The target is the enzyme 3-oxoacyl-[acyl-carrier-protein] reductase FabG from a Bacillota bacterium, which takes part in building bacterial fatty acids. The binder is a 68-residue minibinder. Every structure and every effect on binding described here was computed, and none was measured in a laboratory.

Target sequence: MLPEHSGKIINISSIWGLVGSANEVHYSTSKAAIIGMTKALAKELGPSNIQVNAIAPGVIETDMMKDMDSETIEMLKYETPLMRIGKPIDIAKCALFLASDGGDFITGQVISSNGGFIIN
Starting binder: SIPRIRVRFPNAKPGEIVTLVIRYRKGGKDKTVIITSPAELLPEVEIEVDADTDVIIEAPGAEITVEN

This is the structural model for those sequences.
């Protein structure tokens, strides 16, 4: 970043980086590492007016979930306080806010867009 | 002006981590946004930029659409 610059770094992690998931040790570890990196970079880059944050998505409807049966989908909705599975746009709106001037005093944080599936 | 920037990685596999860098000018200041994300979660970006200034987008392998 040059003088008179500002910068924002947004890293997409996962709720499993926050709380871990049984039988997903590697995945949980890799996503927790993103959170650790976010916090460290926020401290290192703050003096340069660069904010560094992570988004930890919950259960999000992607092409990878197309083959999931309807019973499993309904269970995930039932376990989510907002009574729905998230969509990519829910994550995008969170990222857009962090990238905007609204994110100017937010750094080193993990924002979990998860519909209440995990409350940490 | 408020361009809408959509970036898609048509050859990225599900879960593949991609990086998007946007450099622009607002209020007479240079700004940079960096997003690292699984390709399927990459957000559409709508940012306010100074008139008659360049927006530089770095996203190797991407298809980029800009609407003013």
């Amino acid at each position: 970043m040059l003088p008179e610059h500002s910068g924002k770094i947004i890293n997409i992690s996962s709720i499993w980086g926050l709380v871990g998931s049984a039988n997903e040790v590697h995945y949980s570890t890799s996503k927790a590492a993103i959170i650790g990196m976010t916090k460290a970079l926020a401290k290192e880059l703050g003096p340069s007016n660069i904010q560094v944050n992570a988004i930890a998505p919950g259960v999000i409807e992607t092409d990878m979930m197309k083959d999931m049966d309807s019973e499993t989908i309904e269970m995930l909705k039932y376990e989510t306080p907002l009574m729905r599975i998230g969509k990519p746009i829910d994550i995008a709106k969170c990222a857009l806010f962090l990238a905007s001037d609204g994110g100017d005093f937010i750094t080193g944080q993990v924002i979990s867009s998860n519909g209440g599936f995990i409350i940490n | 002006s408020i361009p809408r920037i959509r970036v898609r990685f048509p050859n990225a596999k599900p879960g593949e981590i991609v990086t998007l860098v946007i450099r622009y000018r607002k209020g007479g200041k240079d700004k940079t946004v960096i997003i690292t994300s699984p390709a399927e979660l990459l957000p559409e970006v709508e940012i306010e930029v100074d008139a008659d200034t360049d927006v530089i987008i770095e996203a190797p392998g991407a298809e980029i659409t800009v609407e003013n």

In the modelled complex, the binder's third strand, from about Lys29 to Ser37, lies along the target strand that runs from His5 to Ile12. Backbone hydrogen bonds join the two: Asp30 and Thr32 pair with the target's Ser6, Thr32 and Ile34 with Lys8, Ile34 and Thr36 with Ile10, and Thr36 with Ile12. At one side, binder Lys26 and Lys31 form salt bridges with target Asp101, while Val33 rests on Ala99. The loop after the strand, from Pro38 to Pro43, covers Ile12, Ile60, Thr62 and the helix residues Ala92 and Ala95. Pro14 touches Met64.

Each trial changes the parent, the best design so far. A variant replaces the parent only if it is predicted to bind better.

Problem: Trial 1 combines p.Ser37Glu and p.Pro38Ile. In the parent, both residues lie against the target's Ile12. Real talk, is this pair bad news for binding?

Solution: Yes, binding is predicted to suffer badly, and the parent stays. The model finds no placement it can trust, so there are no new contacts to read. Glutamate's charge probably suits greasy Ile12 poorly, though the mutations are not separated.

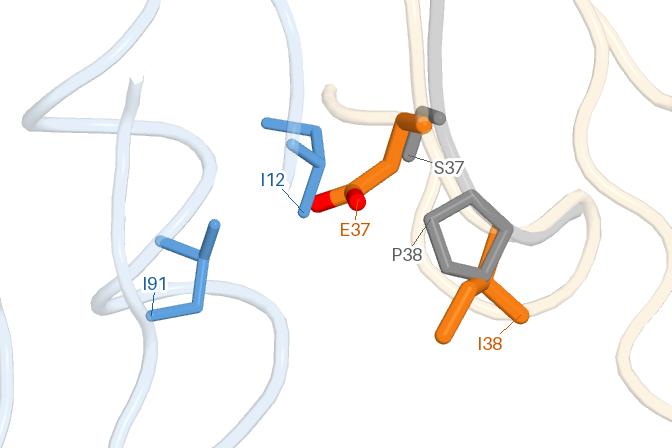
Close-up of p.Ser37Glu and p.Pro38Ile laid onto the parent's pose, with old side chains gray, new ones orange, and target Ile12 and Ile91 blue. Here and below, any dashes link polar atoms that lie close in one sampled model; the text counts only contacts that most of the models share.

Problem: Trial 2 combines p.Thr32Arg and p.Ser37Gln. Thr32 touches Met1 and makes backbone bonds with Ser6 and Lys8; Ser37 rests on Ile12. Which direction does the affinity for the target move?

Solution: Sharply downward, by prediction, and the parent stays. Again no reliable placement emerges. Arginine adds positive charge near the target's Lys8, a plausible cost, but p.Ser37Gln could equally be responsible.

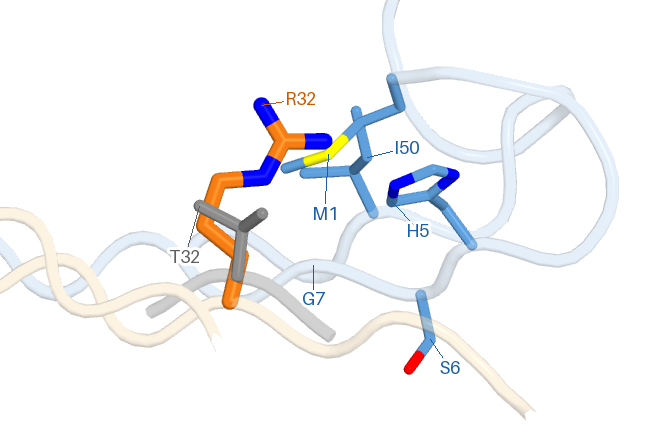
Close-up of p.Thr32Arg laid onto the parent's pose, near target Met1, His5, Ser6, Gly7 and Ile50.

Problem: Trial 3 puts tyrosine at two strand positions, p.Thr32Tyr and p.Thr36Tyr. Thr32 has the contacts just described; Thr36 makes backbone bonds with Ile10 and Ile12 and another hydrogen bond to Asn11. Is this variant a stronger binder than the parent?

Solution: No, it is predicted to be equivalent, so the parent stays. Both tyrosines keep the backbone bonds. Tyr32 now covers Ser6 and Gly7, and Tyr36 covers Ile9 but loses the bond to Asn11. Elsewhere, Pro43 trades Ala95 for Pro88. The added aromatic contact may offset the lost hydrogen bond.

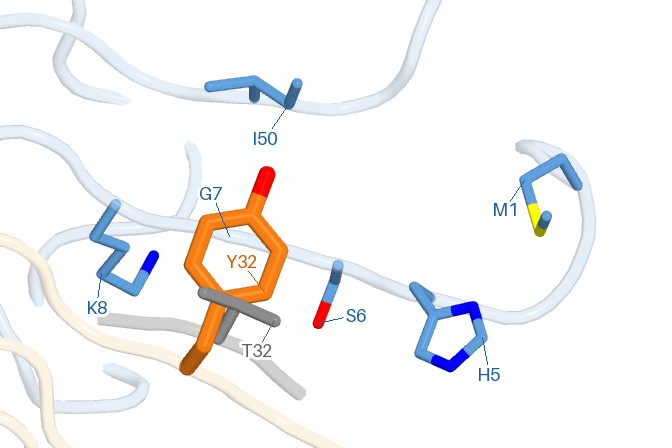
Close-up of p.Thr32Tyr near target Met1, His5, Ser6, Gly7, Lys8 and Ile50.

Problem: Trial 4 combines p.Pro14Val and p.Ile35Asp. Pro14 rests on Met64, and Ile35 only grazes Ile10. I'm sorry to bother you, but could you say whether this is a favourable change for binding the target?

Solution: Unfavourable, and by a large predicted margin; the parent stays. No dependable pose is found. Valine is still greasy, so the aspartate, a charge placed near Ile10, is the likelier culprit, though this trial cannot prove it.

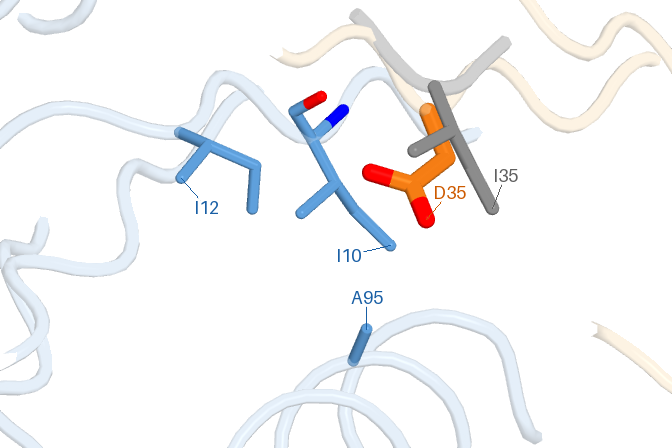
Close-up of p.Ile35Asp laid onto the parent's pose, near target Ile10, Ile12 and Ala95.

Problem: Trial 5 combines p.Thr32Glu and p.Glu46Arg. Thr32 touches Met1 and pairs with Ser6 and Lys8, while Glu46 merely grazes Leu96. Real talk, is this bad news for binding?

Solution: Yes, predicted binding suffers, and the parent stays. Glu32 keeps its backbone bond with Lys8 but loses the one with Ser6 and the contact with Met1. Arg46 still only grazes Leu96. Glu40 gains Met64, and Pro43 loses Ala95. The weakened strand pairing may explain the drop.

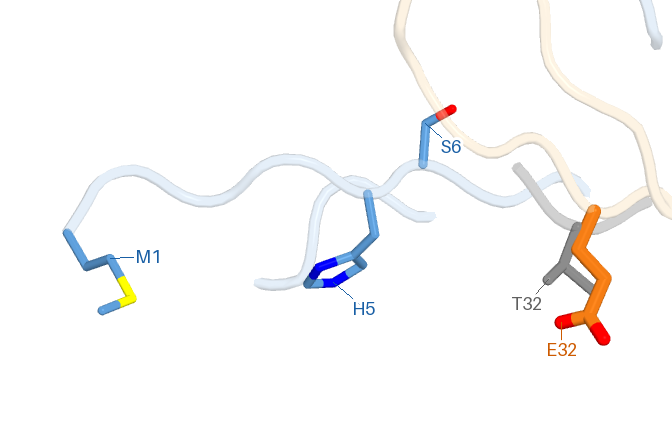
Close-up of p.Thr32Glu near target Met1, His5 and Ser6.

Problem: Trial 6 combines p.Ile35Val and p.Leu41Phe. Ile35 grazes Ile10, and Leu41 rests on Ile60. Which direction does affinity move?

Solution: Downward, by prediction, and the parent stays. Val35 touches Ile10 more firmly, Phe41 covers Ile12 and Ile60, and Lys29 gains Glu4. Pro43, however, leaves Ala92 and Ala95 for Pro88. The larger phenylalanine may disturb how the loop meets the helix.

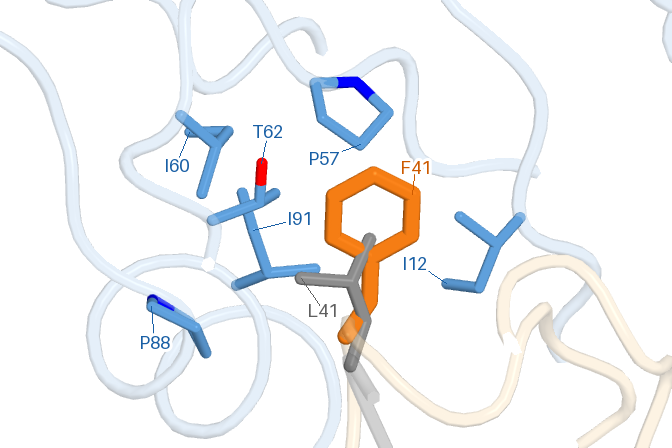
Close-up of p.Leu41Phe near target Ile12, Pro57, Ile60, Thr62, Pro88 and Ile91.

Problem: Trial 7 combines p.Asp30Asn and p.Thr32Ser. Asp30 touches His5 and has a backbone bond with Ser6; Thr32 touches Met1 and pairs with Ser6 and Lys8. Is this variant a stronger binder than the parent?

Solution: No, the two are predicted to be about equal, and the parent stays. Every backbone bond at these positions survives, as does the His5 contact. Ser32 loses Met1, Lys29 gains Glu4, and Pro43 loses Ala95. The preserved pairing probably matters more than these small side-chain changes.

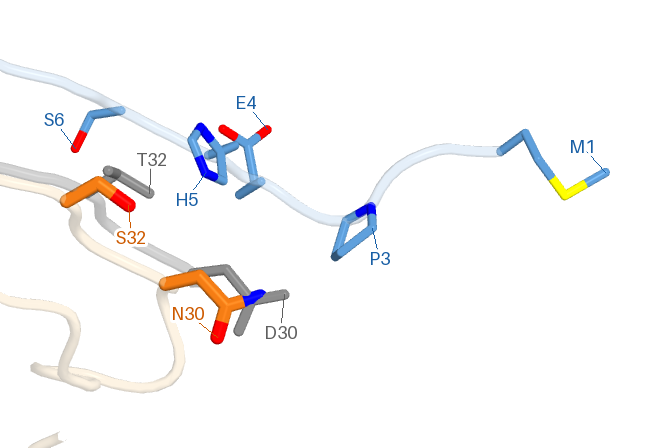
Close-up of p.Asp30Asn and p.Thr32Ser near target Met1, Pro3, Glu4, His5 and Ser6.

Problem: Trial 8 combines p.Lys26Tyr and p.Leu41Ser. Lys26 forms a salt bridge with Asp101, and Leu41 rests on Ile60. Could you say whether this is favourable for binding the target?

Solution: Unfavourable, according to the prediction, so the parent stays. Tyr26 holds no lasting contact, and Ser41 only grazes Ile12. Ile35 and Pro43 move onto Ile12, and Pro43 swaps Ala95 for Ile91. Serine offers less greasy surface than leucine, a likely cost, but the tyrosine may contribute.

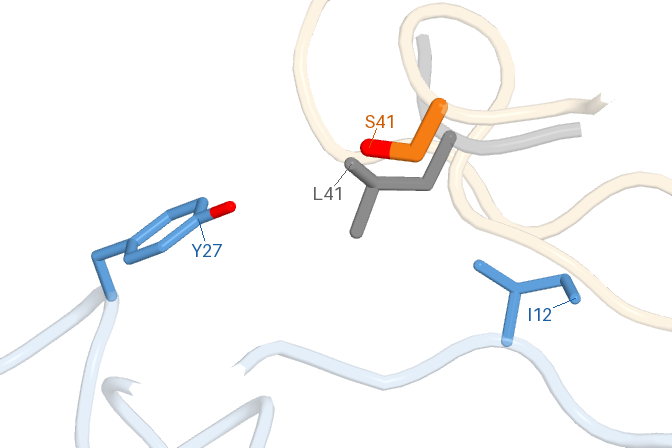
Close-up of p.Leu41Ser, with the old binder laid onto the new pose, near target Ile12 and Tyr27.

Problem: Trial 9 combines p.Asp30Thr and p.Val33Arg. Asp30 touches His5 and pairs with Ser6, while Val33 rests on Ala99. Real talk, is this bad news?

Solution: Yes, a large predicted loss, and the parent stays. The model settles on no trustworthy pose. A long, charged arginine is probably a poor replacement for valine beside small Ala99, though p.Asp30Thr is not cleared of blame.

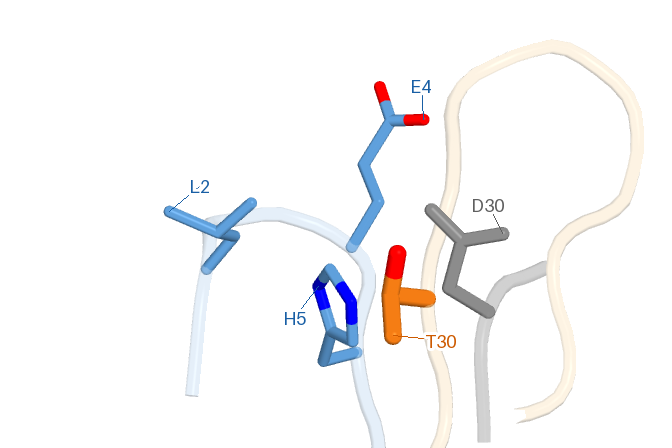
Close-up of p.Asp30Thr laid onto the parent's pose, near target Leu2, Glu4 and His5.

Problem: Trial 10 combines p.Lys29Ile and p.Thr36Asn. Lys29 grazes Glu4; Thr36 pairs with Ile10 and Ile12 and hydrogen-bonds to Asn11. Which direction does affinity move?

Solution: Upward, by prediction, and this variant becomes the parent. Ile29 now rests on His5, while Asn36 keeps all of threonine's hydrogen bonds. The contacts do not settle which mutation helps.

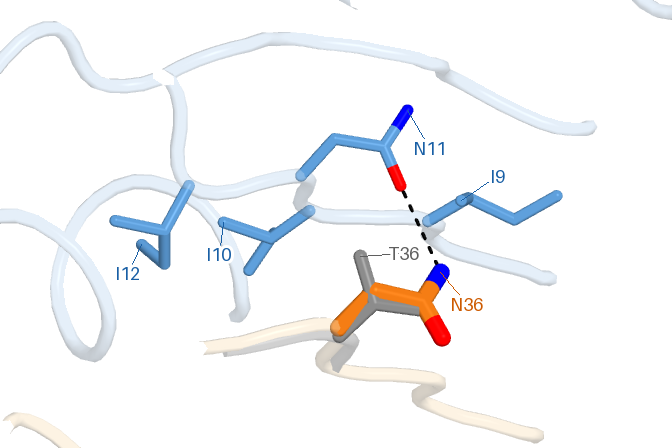
Close-up of p.Thr36Asn near target Ile9, Ile10, Asn11 and Ile12.

Problem: Trial 11 combines p.Pro43Gly and p.Val45Leu. Pro43 lies on Ala92, and Val45 grazes Leu96. Is this variant a stronger binder than the new parent?

Solution: No, it is predicted to be equivalent, and the parent stays. Gly43 makes no lasting contact, but Leu45 settles on Ala92. One greasy side chain seems to stand in for the other.

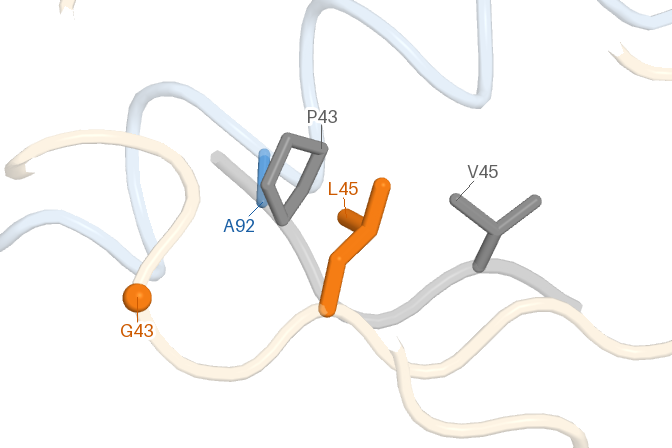
Close-up of p.Pro43Gly and p.Val45Leu, with the old binder laid onto the new pose, near target Ala92.

Problem: Trial 12 places histidine twice, p.Lys26His and p.Thr32His. Lys26 has its salt bridge with Asp101, and Thr32 pairs with Ser6 and Lys8. Is the change favourable?

Solution: Neutral, by prediction, so the parent stays. His26 only grazes Asp101, His32 keeps both backbone bonds, and Val33 gains Lys8. Binder Lys31 still pairs with Asp101, which may cushion the loss at position 26.

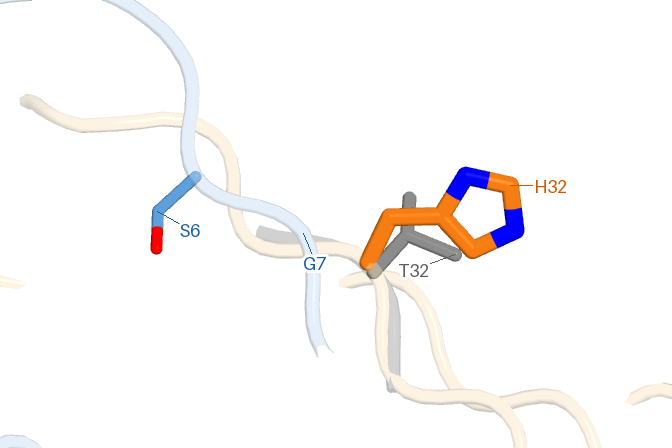
Close-up of p.Thr32His near target Ser6 and Gly7.

Problem: Trial 13 combines p.Ile29Arg and p.Val33Thr. Ile29 rests on His5, and Val33 on Ala99. Real talk, is this bad news for binding?

Solution: No, it is neutral news in the prediction, and the parent stays. Arg29 finds no steady partner, Thr33 grazes Lys8 and Ala99, Asp30 loses His5, and Ile35 loses Ile10. The contacts do not explain why these losses carry no visible cost.

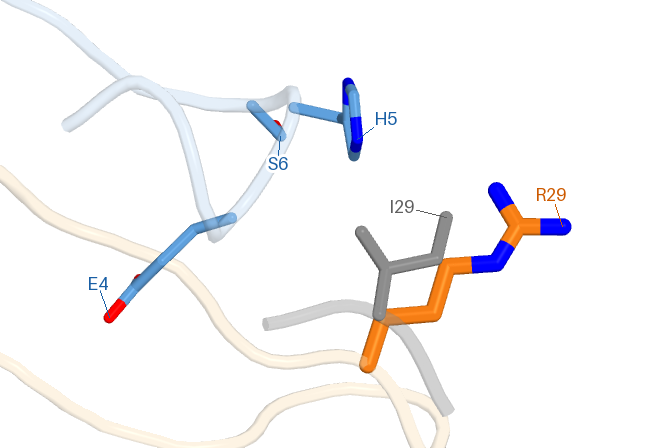
Close-up of p.Ile29Arg near target Glu4, His5 and Ser6.

Problem: Trial 14 combines p.Thr32Gln and p.Asn36Trp. Thr32 pairs with Ser6 and Lys8; Asn36 pairs with Ile10 and Ile12 and hydrogen-bonds to Asn11. Which direction does affinity move?

Solution: Downward, as modelled, and the parent stays. Both residues keep their backbone bonds. Trp36 spreads over Asn11 and the target's Ile34 and Met37, but gives up the hydrogen bond to Asn11. Tryptophan may simply be too bulky here.

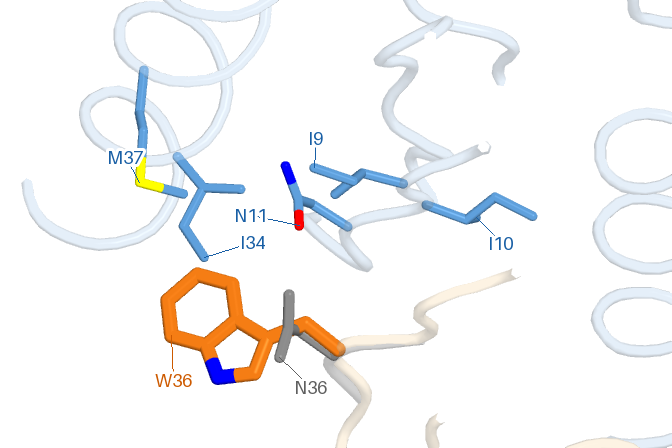
Close-up of p.Asn36Trp near target Ile9, Ile10, Asn11, Ile34 and Met37.

Problem: Trial 15 combines p.Leu42Met and p.Val49Ala, at two loop positions with no steady target contact. Is this variant a stronger binder than the parent?

Solution: Yes, it is predicted to be stronger and becomes the parent. Neither new residue gains a steady contact, so the interface offers no explanation. An effect within the binder itself is possible but not shown.

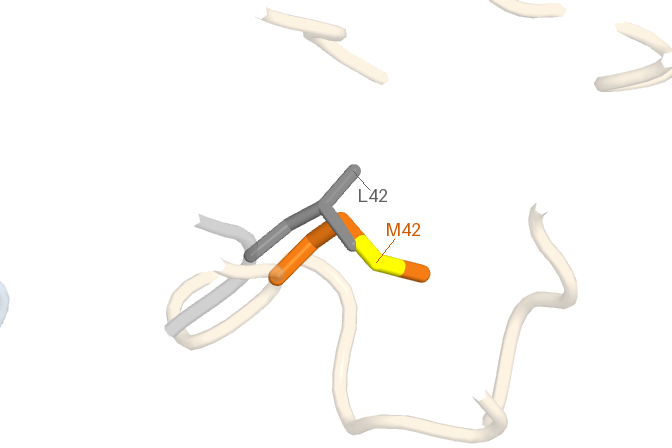
Close-up of p.Leu42Met, with no target residue near enough to be drawn.

Problem: Trial 16 combines p.Ile17Val and p.Lys31Asp. Ile17 grazes the target's Lys31, while the binder's own Lys31 forms a salt bridge with Asp101. Could you say whether this is favourable?

Solution: Unfavourable, with a large predicted loss; the parent stays. Asp31 hydrogen-bonds to Ser6, but Val17 touches nothing steadily. Lys26 also loses its salt bridge with Asp101, Asp30 loses His5, and Pro43 loses Ala95. Reversing the charge probably sets Asp31 against Asp101.

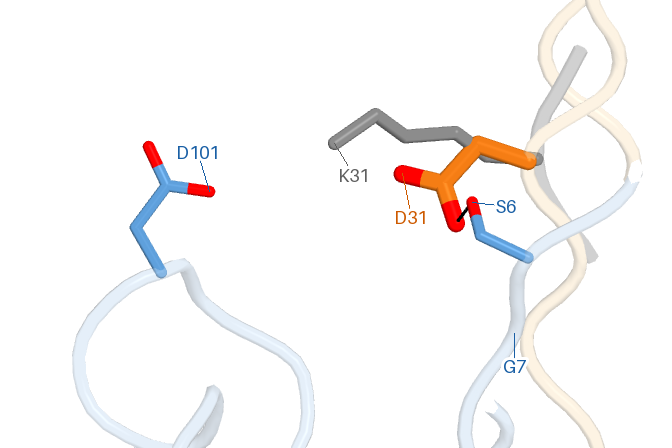
Close-up of p.Lys31Asp near target Ser6, Gly7 and Asp101.

Problem: Trial 17 combines p.Pro38Phe and p.Val45Leu. Pro38 rests on Ile12, and Val45 has no steady contact. Real talk, is this bad news?

Solution: No, good news: predicted binding rises, and this variant becomes the parent. Phe38 stays on Ile12, and Leu45 grazes Leu96. Asp30 gains a backbone bond with Glu4, and Leu41 moves from Ile60 to Pro88. Against that, Ser37 loses Ile12, Pro43 loses Ala95, and Glu40 sits near like-charged Asp63. Phenylalanine's larger greasy surface may suit Ile12, though the pair is untested separately.

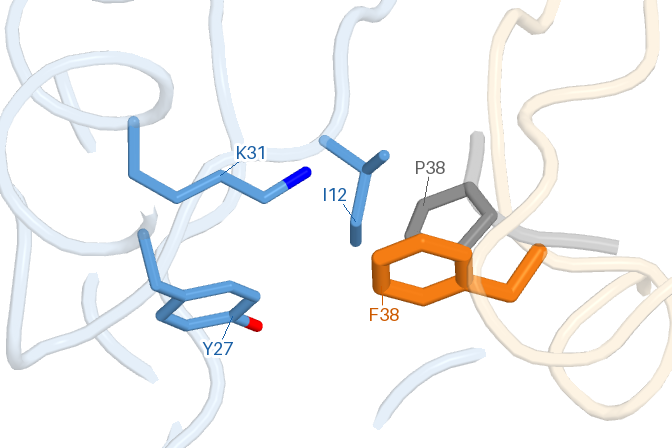
Close-up of p.Pro38Phe near target Ile12, Tyr27 and Lys31.

Problem: Trial 18 combines p.Phe38His and p.Glu40Trp. Phe38 rests on Ile12; Glu40 touches Thr62 and Asp63, whose charge matches its own. Which direction does affinity move?

Solution: Downward, by prediction, and the parent stays. His38 keeps Ile12 and hydrogen-bonds to the target's Lys31. Trp40 covers Ile60, Thr62 and Pro88, and Leu41 gains Ile12. More contacts do not bring better predicted binding; histidine's greater polarity beside Ile12 may be one cost.

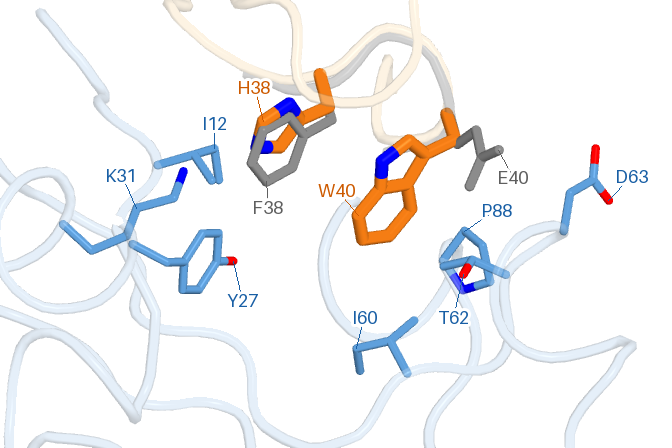
Close-up of p.Phe38His and p.Glu40Trp near target Ile12, Tyr27, Lys31, Ile60, Thr62, Asp63 and Pro88.

The best design overall is the variant from trial 17, predicted to bind far better than the starting one. It carries p.Lys29Ile, p.Thr36Asn, p.Pro38Phe, p.Leu42Met, p.Val45Leu and p.Val49Ala.

Final binder: SIPRIRVRFPNAKPGEIVTLVIRYRKGGIDKTVIINSFAELMPELEIEADADTDVIIEAPGAEITVEN

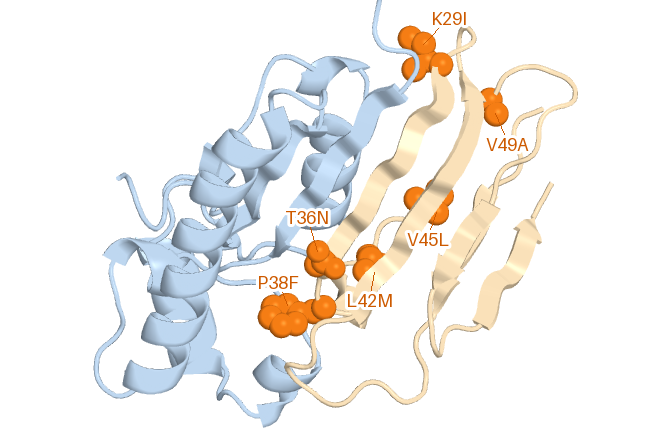
The whole final complex, with the target pale blue, the binder pale orange, and side chains that differ from the start shown as orange spheres.

What does this target want from a binder? The predictions favor a strand that pairs with the target's backbone from Glu4 to Ile12. Position 32 tolerates serine, tyrosine or histidine in neutral pairs, while the pairs with arginine or glutamate there fare worse. At position 36, asparagine keeps the bond to Asn11 and belongs to an improved pair; tryptophan belongs to a weaker one.

Near Asp101, a positive charge at position 31 looks valuable, while position 26 seems more forgiving. Position 33, beside Ala99, accepts valine or threonine, but arginine appears in a badly failing pair. Against Ile12, phenylalanine at position 38 is the favored choice, and long polar side chains at position 37 are best avoided, since both pairs containing one fail badly. Leucine at 41 outlasts both phenylalanine and serine, and a greasy residue at 43 or 45 can cover Ala92. A charge at position 35 is also a poor bet. Because every trial joins two mutations, these remain leads to test one at a time.